The target is deoxyuridine 5'-triphosphate nucleotidohydrolase from Actinomycetota, an enzyme that hydrolyses dUTP to dUMP. The site is a surface of strands and loops, addressed here by a helical minibinder of 83 residues.

Target sequence: MKVEIQLAEGVPLPTRAIDGDAGFDLRSNVSVELAPCSRTLISTGIRLSMPQGLCALVLPRSGLALKHGITLMNSPGLIDSGYRGEIKVILYNSDTQNHFLISEGDRVAQILFLSYPDIEFVTSEYLTSSERGTGGFGHSGL

Starting binder: GRLSRLFSPAEIERLEAAHREFVREQSRAGRLVTYSEFFRARPDVAQPYLEKFEAALRDRLPGVEVRIKRALFRHLRAARAAQ

This is the structural model for those sequences.
Amino acid sequence: MKVEIQLAEGVPLPTRAIDGDAGFDLRSNVSVELAPCSRTLISTGIRLSMPQGLCALVLPRSGLALKHGITLMNSPGLIDSGYRGEIKVILYNSDTQNHFLISEGDRVAQILFLSYPDIEFVTSEYLTSSERGTGGFGHSGL
Amino acid sequence: GRLSRLFSPAEIERLEAAHREFVREQSRAGRLVTYSEFFRARPDVAQPYLEKFEAALRDRLPGVEVRIKRALFRHLRAARAAQ
């Protein structure tokens, strides 16, 4: 499947870190020092044209989350198929003491592409039965 | 060429520290910055590095200044890791 992409000057095409991975690296187009318990909006320099039925999720990098407490304030960030604006990342520094330096070109997030069905809600007085029924949360009938 | 030896450890630290200080100062003022802005603010520190790096890459990447600044900092990180 092909997705059209616009790249700001100097921004490389997104890549997977490992062949066969689902996510593509998103890189910061700016530098900033992110204070403890603070958030900031990071430009990526990327715009997409996704067809209808395809969306994207912007996800944190597990290494940044574990090692530095850096996550996304709105994880996962949903990008609808009709969105043509720049992809931006709301980074959050959950560390209570340490600043975190983001340098231009650093990998700050990842993007995952998903197909989604066209859903129409139909009101119903009764729901169709299932084997699980209403027995979530460790119910032995699963 | 000889890119792995282009900059000494002291030279690498000097530019990276200047960049960190610039970013820290601008962040305290609520601003996000680019390498281009750093080079405009501190050409005394940064410009000699860019010129040396461009000269070393001239036969490979002519005319890509913005990408060259980003590539320079990638190179410094790789060179530091090799030391």
């Amino acid at each position: 499947m092909k997705v059209e992409i616009q790249l700001a000057e100097g921004v490389p095409l997104p890549t997977r870190a490992i062949d066969g991975d689902a996510g593509f690296d998103l890189r910061s187009n700016v530098s900033v020092e992110l204070a403890p318990c603070s958030r900031t909006l990071i430009s990526t320099g990327i715009r997409l044209s996704m067809p209808q039925g395809l969306c994207a999720l912007v996800l944190p990098r597990s290494g940044l989350a574990l090692k530095h407490g850096i996550t996304l304030m709105n994880s996962p960030g949903l990008i609808d198929s009709g969105y043509r604006g720049e992809i931006k990342v709301i980074l959050y520094n959950s560390d209570t003491q340490n600043h975190f330096l983001i340098s231009e070109g650093d990998r700050v997030a990842q993007i995952l592409f998903l197909s989604y069905p066209d859903i129409e809600f139909v009101t119903s007085e009764y729901l169709t039965s299932s084997e699980r029924g209403t027995g979530g949360f460790g119910h032995s009938g699963l | 060429g000889r890119l792995s030896r282009l900059f000494s450890p002291a030279e690498i630290e000097r530019l990276e520290a200047a960049h960190r200080e610039f970013v820290r100062e601008q962040s305290r003022a609520g601003r996000l910055v680019t390498y281009s802005e750093f080079f405009r603010a501190r050409p005394d520190v940064a410009q000699p590095y860019l010129e040396k790096f461009e000269a070393a890459l001239r036969d490979r990447l002519p005319g890509v200044e913005v990408r060259i600044k980003r590539a320079l900092f990638r190179h410094l990180r790789a060179a530091r890791a090799a030391q």

On the target, the strands present Val32, Glu33, Thr40, Leu41 and Leu101, while the loops present Glu9, Gly10, Asn29 to Ser31, and Ser103 to Asp106. The binder's first helix and following loop lie against the strands, and its second and fourth helices meet the loops.

Every structure and binding verdict here is computed, and none is measured. All mutations are in the binder, and each mutant is built on and compared with the working design, the best so far.

## Mutant 1

Arg20Asn + Arg24Tyr + Arg70Gly replaces three arginines. Arg20 rests on target Leu101, and Arg24 forms a salt bridge with target Glu33. Arg70 pairs with target Glu104 and hydrogen bonds to Asn29 and the Gly10 backbone.

This mutant is a weaker predicted binder than the start, and its placement is uncertain. Losing two salt bridges on an acidic surface is a plausible cause, though the three effects cannot be separated.

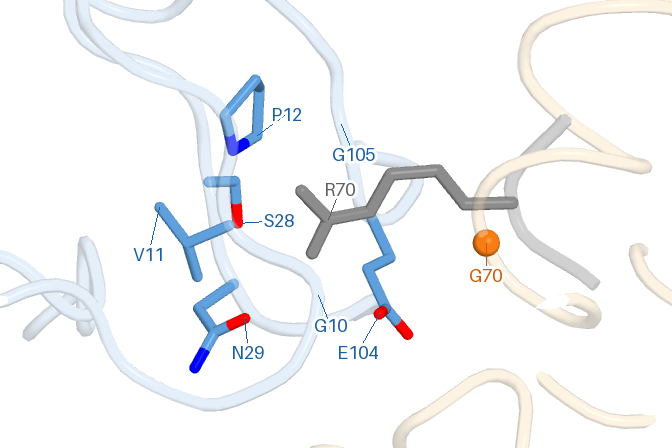
Arg70Gly near target Gly10, Asn29 and Glu104, with the old side chain gray, the new one orange and target residues blue. In every panel, a dashed line is a polar contact in that particular model; the text follows the consensus of the predictions, so the two can differ.

## Mutant 2

Arg67Val changes a fourth-helix residue that only grazes target Gly10.

I'd call it a winner for predicted binding, and it becomes the working design. Val67 sits against Gly10, and the binder's Val66 now touches it too. Glycine leaves the target backbone exposed, and a compact nonpolar side chain probably settles there more easily than a long, flexible, charged one.

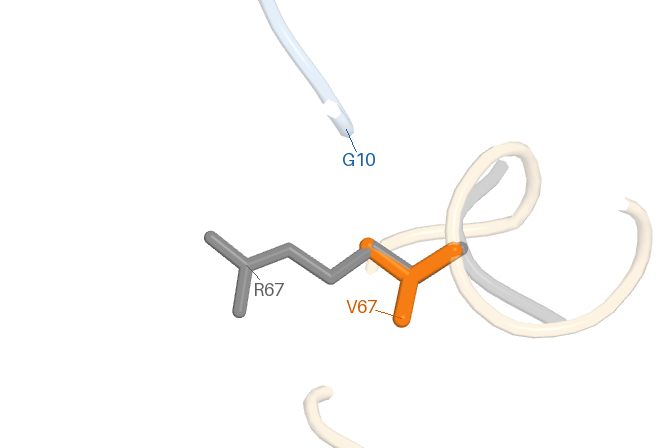
Arg67Val beside target Gly10.

## Mutant 3

In Ser27Arg + Leu32Glu + Tyr35Leu, the original Ser27 hydrogen bonds to the backbone of target Glu33, and Leu32 lies on target Val30 and Val32. Tyr35 leans on target Glu104 and hydrogen bonds with it.

Predicted binding deteriorates sharply, and no reliable binding mode emerges. Arginine may crowd position 27, glutamate brings a charge against two valines, and leucine lacks the tyrosine hydroxyl. Any of these could contribute.

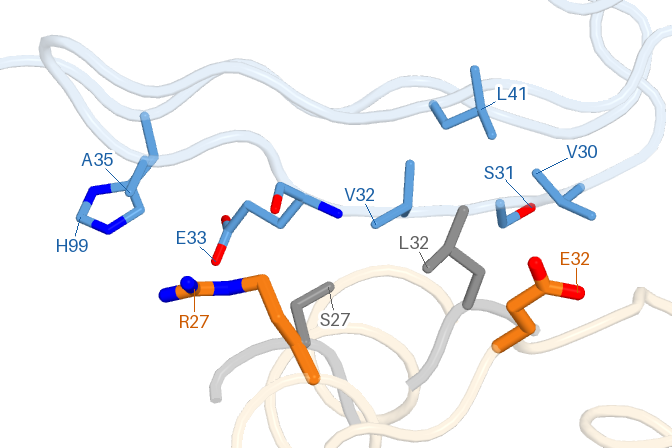
Leu32Glu and Ser27Arg near target Val30, Val32, Glu33 and Leu41.

## Mutant 4

Ser27Thr adds a methyl group to the serine that touches target Glu33 and bonds to its backbone.

Binding drops steeply in the model, which cannot place the binder with confidence. Threonine keeps the hydroxyl, so the size of the loss is surprising. Its branch may be awkward in a helix or a tight space, but there are no dependable contacts to confirm that.

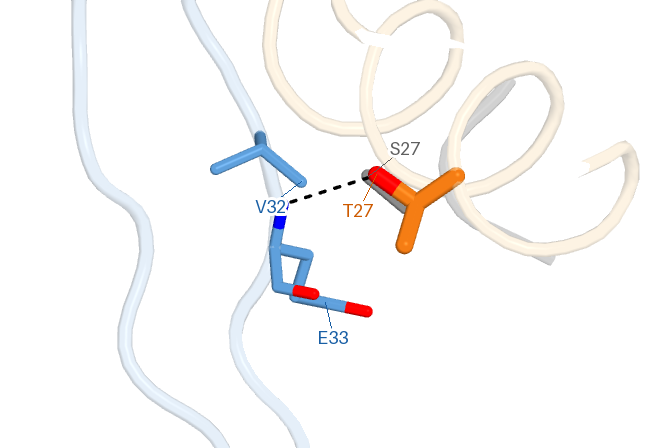
Ser27Thr next to target Val32 and Glu33.

## Mutant 5

Ser27Thr + Ser36Arg combines that threonine with a change at Ser36, which has no lasting contact with the target.

The pair is predicted to bind more weakly than the working design, though the loss is smaller than with Ser27Thr alone. Thr27 keeps the bond to the target Glu33 backbone and also touches Val32, while Arg36 forms a salt bridge with target Glu9. That added charge pair likely accounts for the partial recovery.

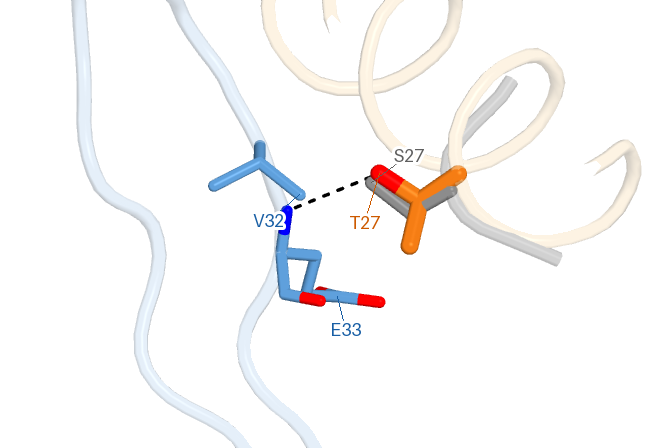
Ser27Thr with target Val32 and Glu33.

## Mutant 6

Val23Leu + Arg24Ser + Val64Leu alters three contacts. Val23 nestles among target Ser31, Val32 and Leu101, Arg24 pairs with target Glu33, and Val64 touches target Glu9.

I'd call this a heavy loser for predicted binding, with no settled position on the target. Serine cannot keep the salt bridge, and either leucine may be too large for the space a valine filled.

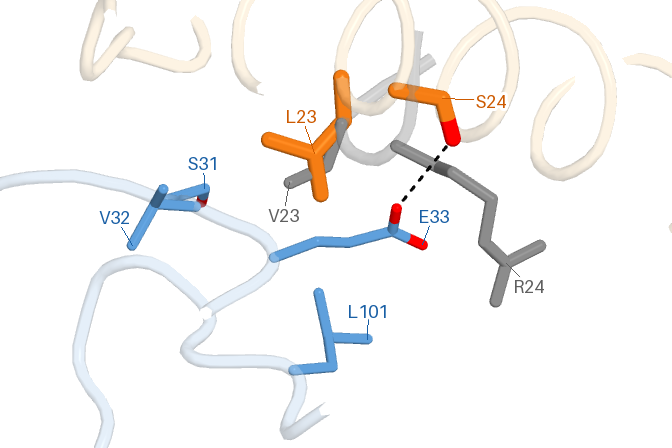
Val23Leu and Arg24Ser facing target Ser31, Val32, Glu33 and Leu101.

## Mutant 7

Val23Gln + Ser27Tyr + Arg70His replaces the valine by target Leu101, the serine bonded to target Glu33 and the arginine paired with target Glu104.

Modelled binding deteriorates greatly, and the docking is unresolved. Glutamine puts a polar group on a largely nonpolar patch, tyrosine is far bulkier than serine, and histidine is shorter than arginine and mostly uncharged. All three are plausible liabilities.

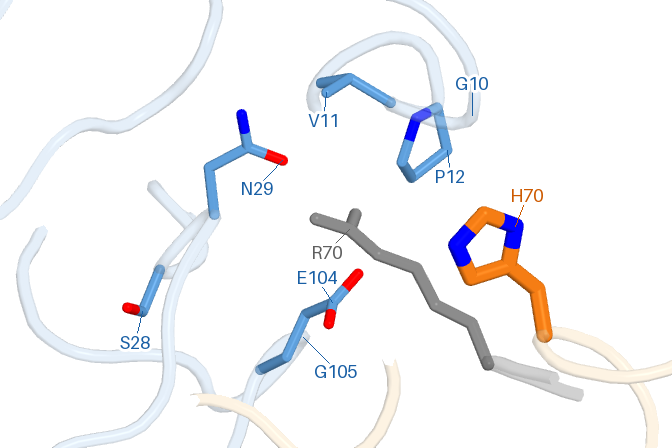
Arg70His, laid onto the earlier design's pose, near target Gly10, Asn29 and Glu104.

## Mutant 8

Arg20Val + Val33Gln changes the arginine lying on target Leu101 and the loop valine that touches target Ser31 and shares a backbone hydrogen bond with it.

Binding falls a long way, according to the model. Val20 hardly reaches Leu101, and Gln33 retains the backbone bond but loses the packing against Ser31. Arginine's long stem may be needed to cover the leucine, and valine may better hold the loop in a strand-like shape. Neither mutation is tested alone.

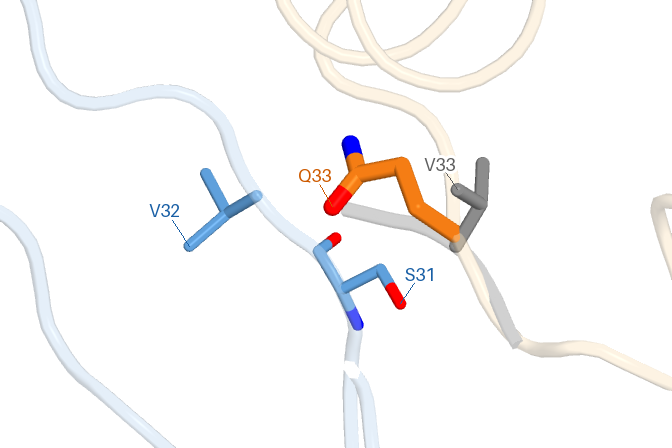
Val33Gln alongside target Ser31 and Val32.

## Mutant 9

Pro48Gly + Val67Arg + Arg70Ser replaces a proline with no steady target contact, the valine on target Gly10, and the arginine linking target Gly10, Asn29 and Glu104.

This is a much weaker predicted binder, without a trustworthy pose. It undoes the favorable Arg67Val, and serine is too short and uncharged to reproduce the Arg70 network. Glycine may also loosen the third helix.

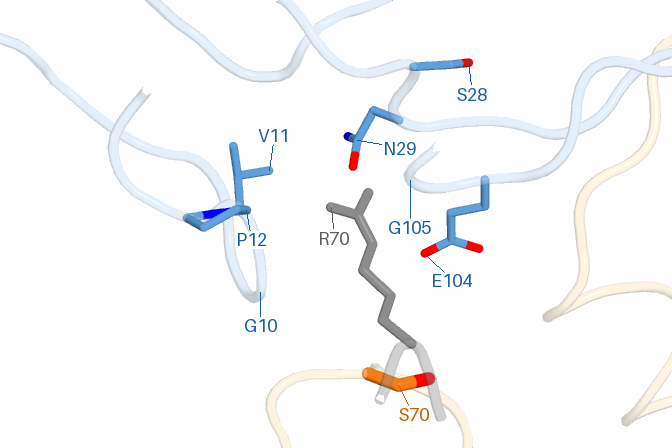
Arg70Ser, superimposed on the earlier design's pose, near target Gly10, Asn29 and Glu104.

## Mutant 10

Ser27Thr + Leu32Gln changes the serine bonded to the target Glu33 backbone and the leucine covering target Val30 and Val32.

I'd call the pair a winner in the prediction, and both mutations enter the working design. Gln32 still covers the valines and adds hydrogen bonds to target Thr40 and the Leu41 backbone. Thr27 touches target Val32 and keeps its bond to Glu33, while the binder's Val33 loses its packing on Ser31.

Since Ser27Thr alone fares badly, Leu32Gln makes the difference in this background. Its stem seems to do leucine's job while its amide satisfies polar groups just beyond. Whether threonine helps once glutamine is present is untested.

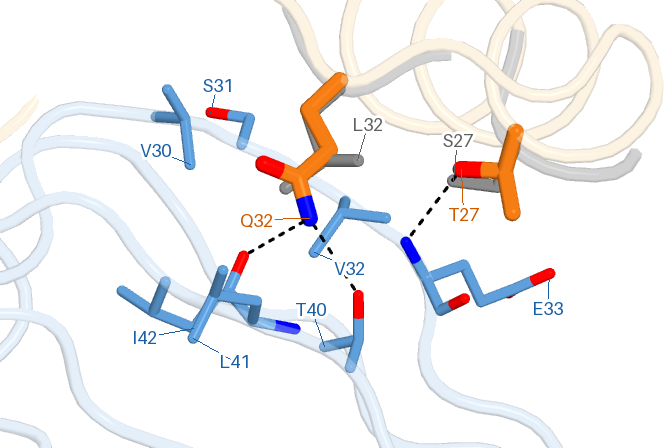
Leu32Gln and Ser27Thr with target Val30, Val32, Glu33, Thr40 and Leu41.

## Mutant 11

Val23Lys + Arg24His + Arg77Val replaces the valine against target Val32 and Leu101, along with the arginines paired with target Glu33 and Asp106.

Predicted binding deteriorates severely, leaving no clear binding mode. The likely costs are two lost salt bridges and a lysine charge pushed against nonpolar side chains.

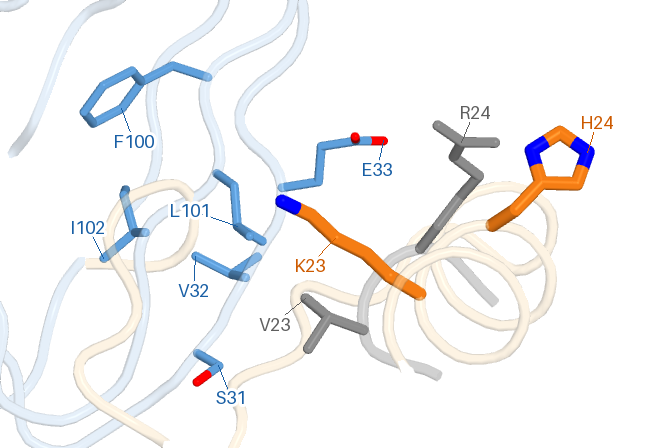
Val23Lys and Arg24His, laid onto the earlier design's pose, near target Val32, Glu33 and Leu101.

## Mutant 12

In Thr34His + Arg70Leu, the original Thr34 only brushes target Asn29 and Glu104. Arg70 hydrogen bonds to the former and forms a salt bridge with the latter.

Binding drops in the model. His34 touches both residues and bonds to the Asn29 backbone, while Leu70 lies against target Gly10 and Glu104 without polar bonds. The binder's Val64 and Val66 also lose contact with target Glu9 and Gly10, respectively. The histidine's gains apparently fail to repay these losses.

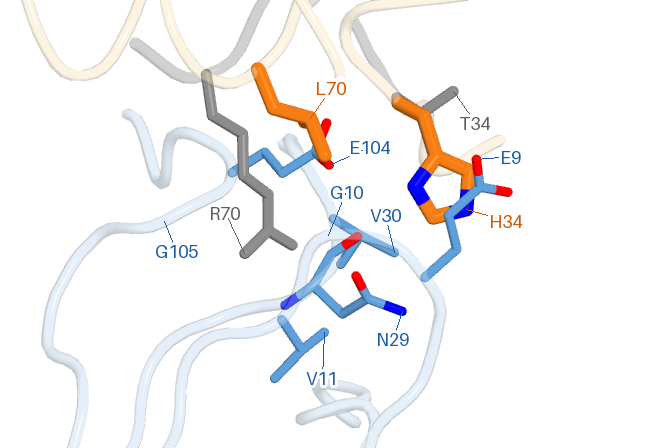
Arg70Leu and Thr34His near target Glu9, Gly10, Asn29 and Glu104.

## Mutant 13

Arg74Glu reverses the charge of a fourth-helix residue that makes no steady target contact.

The result is a weaker predicted binder. Glu74 makes no steady contact either, but the binder's Val66 and Val67 leave target Gly10, while its Val33 regains packing on Ser31. A negative charge facing an acidic site may shift the helix, although local contacts do not establish this.

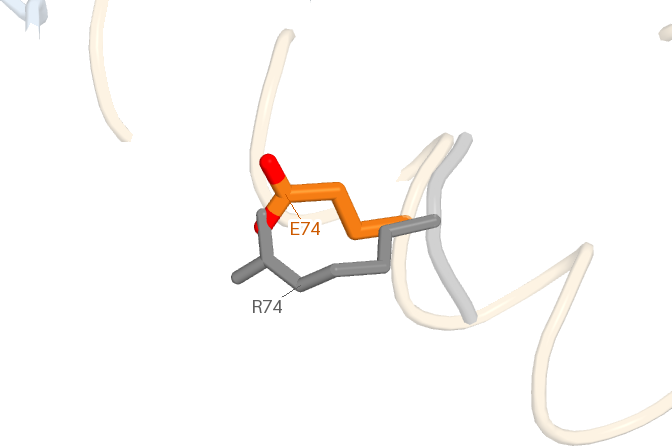
Arg74Glu, with no target residue close enough to be drawn.

## Mutant 14

Ala17Ser + Ser36Arg + Asp44Gly changes three residues, none in regular contact with the target.

I'd call this a winner for modelled binding, and all three are carried forward. Arg36 forms a salt bridge with target Glu9, while Ser17 and Gly44 stay out of contact. The bridge is the most visible explanation and agrees with mutant 5, but the other mutations, including the loss of a negative charge, may share the credit.

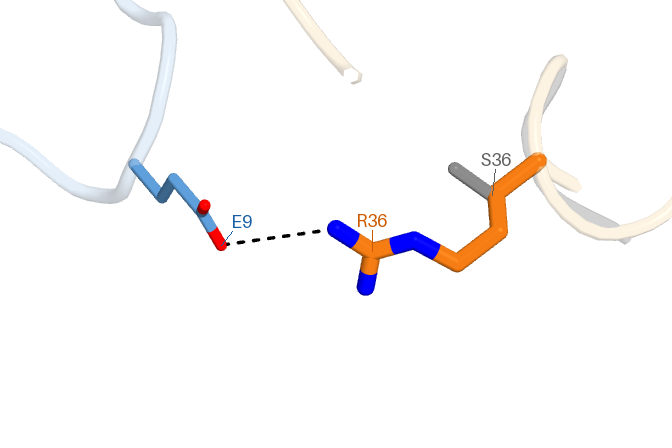
Ser36Arg and target Glu9.

## Mutant 15

Arg74Glu is applied to the updated working design, where Arg74 lies close to the like-charged target Arg27.

Predicted binding deteriorates, this time by a wide margin. Glutamate might be expected to turn repulsion into attraction, yet Glu74 finds no stable partner. The contacts do not explain the loss, but both tests fit the idea that the site's overall acidity matters more than one nearby arginine.

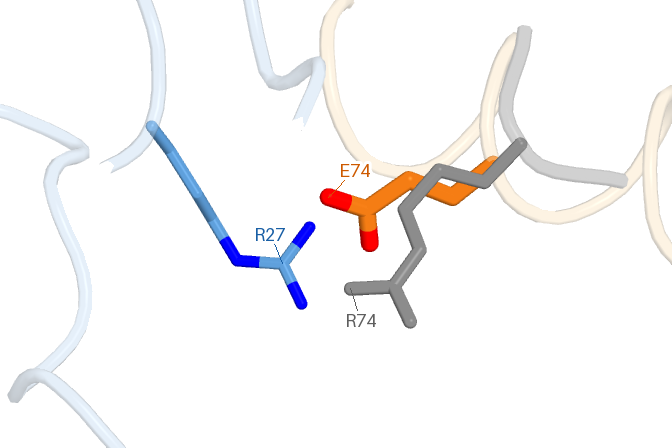
The binder's Arg74Glu near target Arg27.

## Mutant 16

Ser8Thr + Glu54Arg + Leu61His changes two loop residues and one in the third helix, all without steady target contacts.

Binding rises in the model, and this becomes the working design. The new side chains also stay off the target, but the binder's Arg70 recovers its hydrogen bond to the target Gly10 backbone. A more positive charge or a subtle shift in the fold could be responsible, and no single mutation can be credited.

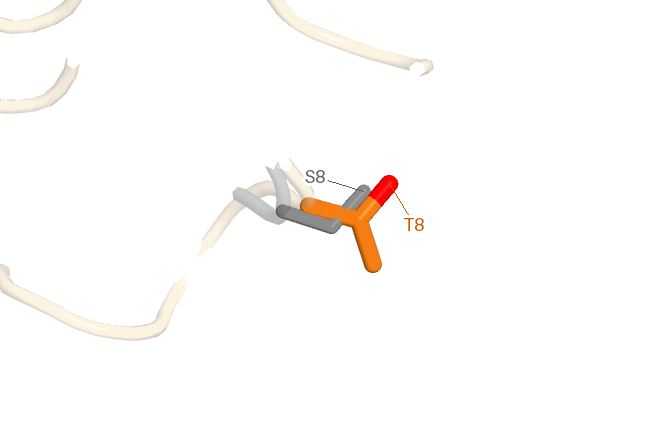
Ser8Thr, with no target residue near enough to show.

## Mutant 17

Val23Trp + Arg24Glu + Val64Ala replaces the valine among target Ser31, Val32 and Leu101, the arginine paired with target Glu33, and the valine on target Glu9.

The mutant is a far weaker predicted binder and cannot be placed reliably. Tryptophan probably overfills the valine's space, glutamate would repel Glu33, and alanine offers less surface to Glu9.

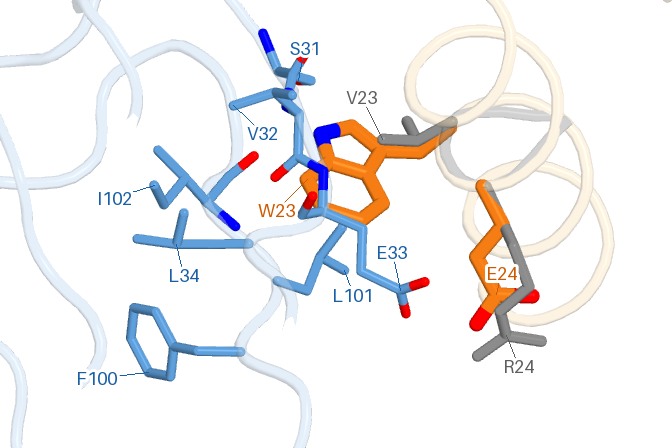
Val23Trp and Arg24Glu, superimposed on the earlier design's pose, near target Val32, Glu33 and Leu101.

## The resulting design

The best design overall is mutant 16, which is predicted to bind far better than the start and has a confidently modelled interface. It carries Ser8Thr + Ala17Ser + Ser27Thr + Leu32Gln + Ser36Arg + Asp44Gly + Glu54Arg + Leu61His + Arg67Val.

Final binder: GRLSRLFTPAEIERLESAHREFVREQTRAGRQVTYREFFRARPGVAQPYLEKFRAALRDRHPGVEVVIKRALFRHLRAARAAQ

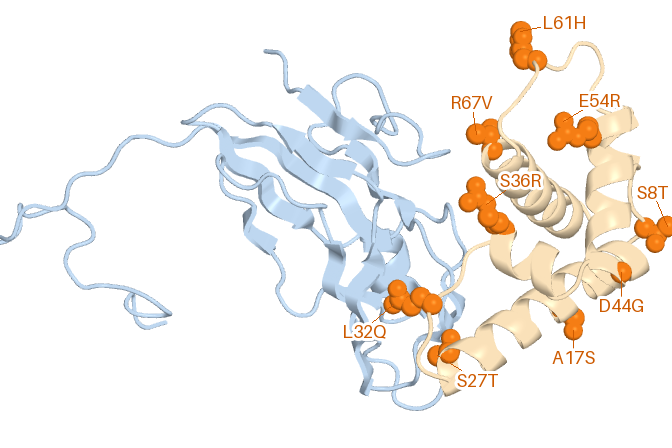
The whole final complex, with the target pale blue, the binder pale orange and side chains that differ from the start as orange spheres.

## What this target wants

The predictions favor arginines facing the target's acidic residues: binder position 24 to Glu33, 70 to Glu104, and 77 to Asp106. Arg70 also ties in target Asn29 and Gly10, and every mutant replacing it fares worse, though always with other mutations present. Arg36 appears useful, but its bridge to target Glu9 is not among the final model's steady contacts.

Close packing appears to suit compact side chains, with binder Val23 against target Val32 and Leu101, Val64 and Val66 against Glu9, and Val67 against Gly10. Binder Arg20 supplies the length to cover Leu101.

Among polar contacts, the models favor glutamine at binder position 32, spanning the target's valines to reach Thr40 and Leu41. Position 27 suits a small hydroxyl residue bonded to the target Glu33 backbone, with threonine coming out ahead only alongside Gln32. The binder's Val33 backbone bond to Ser31 and its Tyr35 bonds to Glu104 persist from start to finish.

The predictions argue against glutamate at binder position 74 and a return to arginine at 67. On the less direct evidence of combined mutations, they also disfavor larger or charged residues at 23, bulky ones at 27, and giving up the salt-bridging arginines.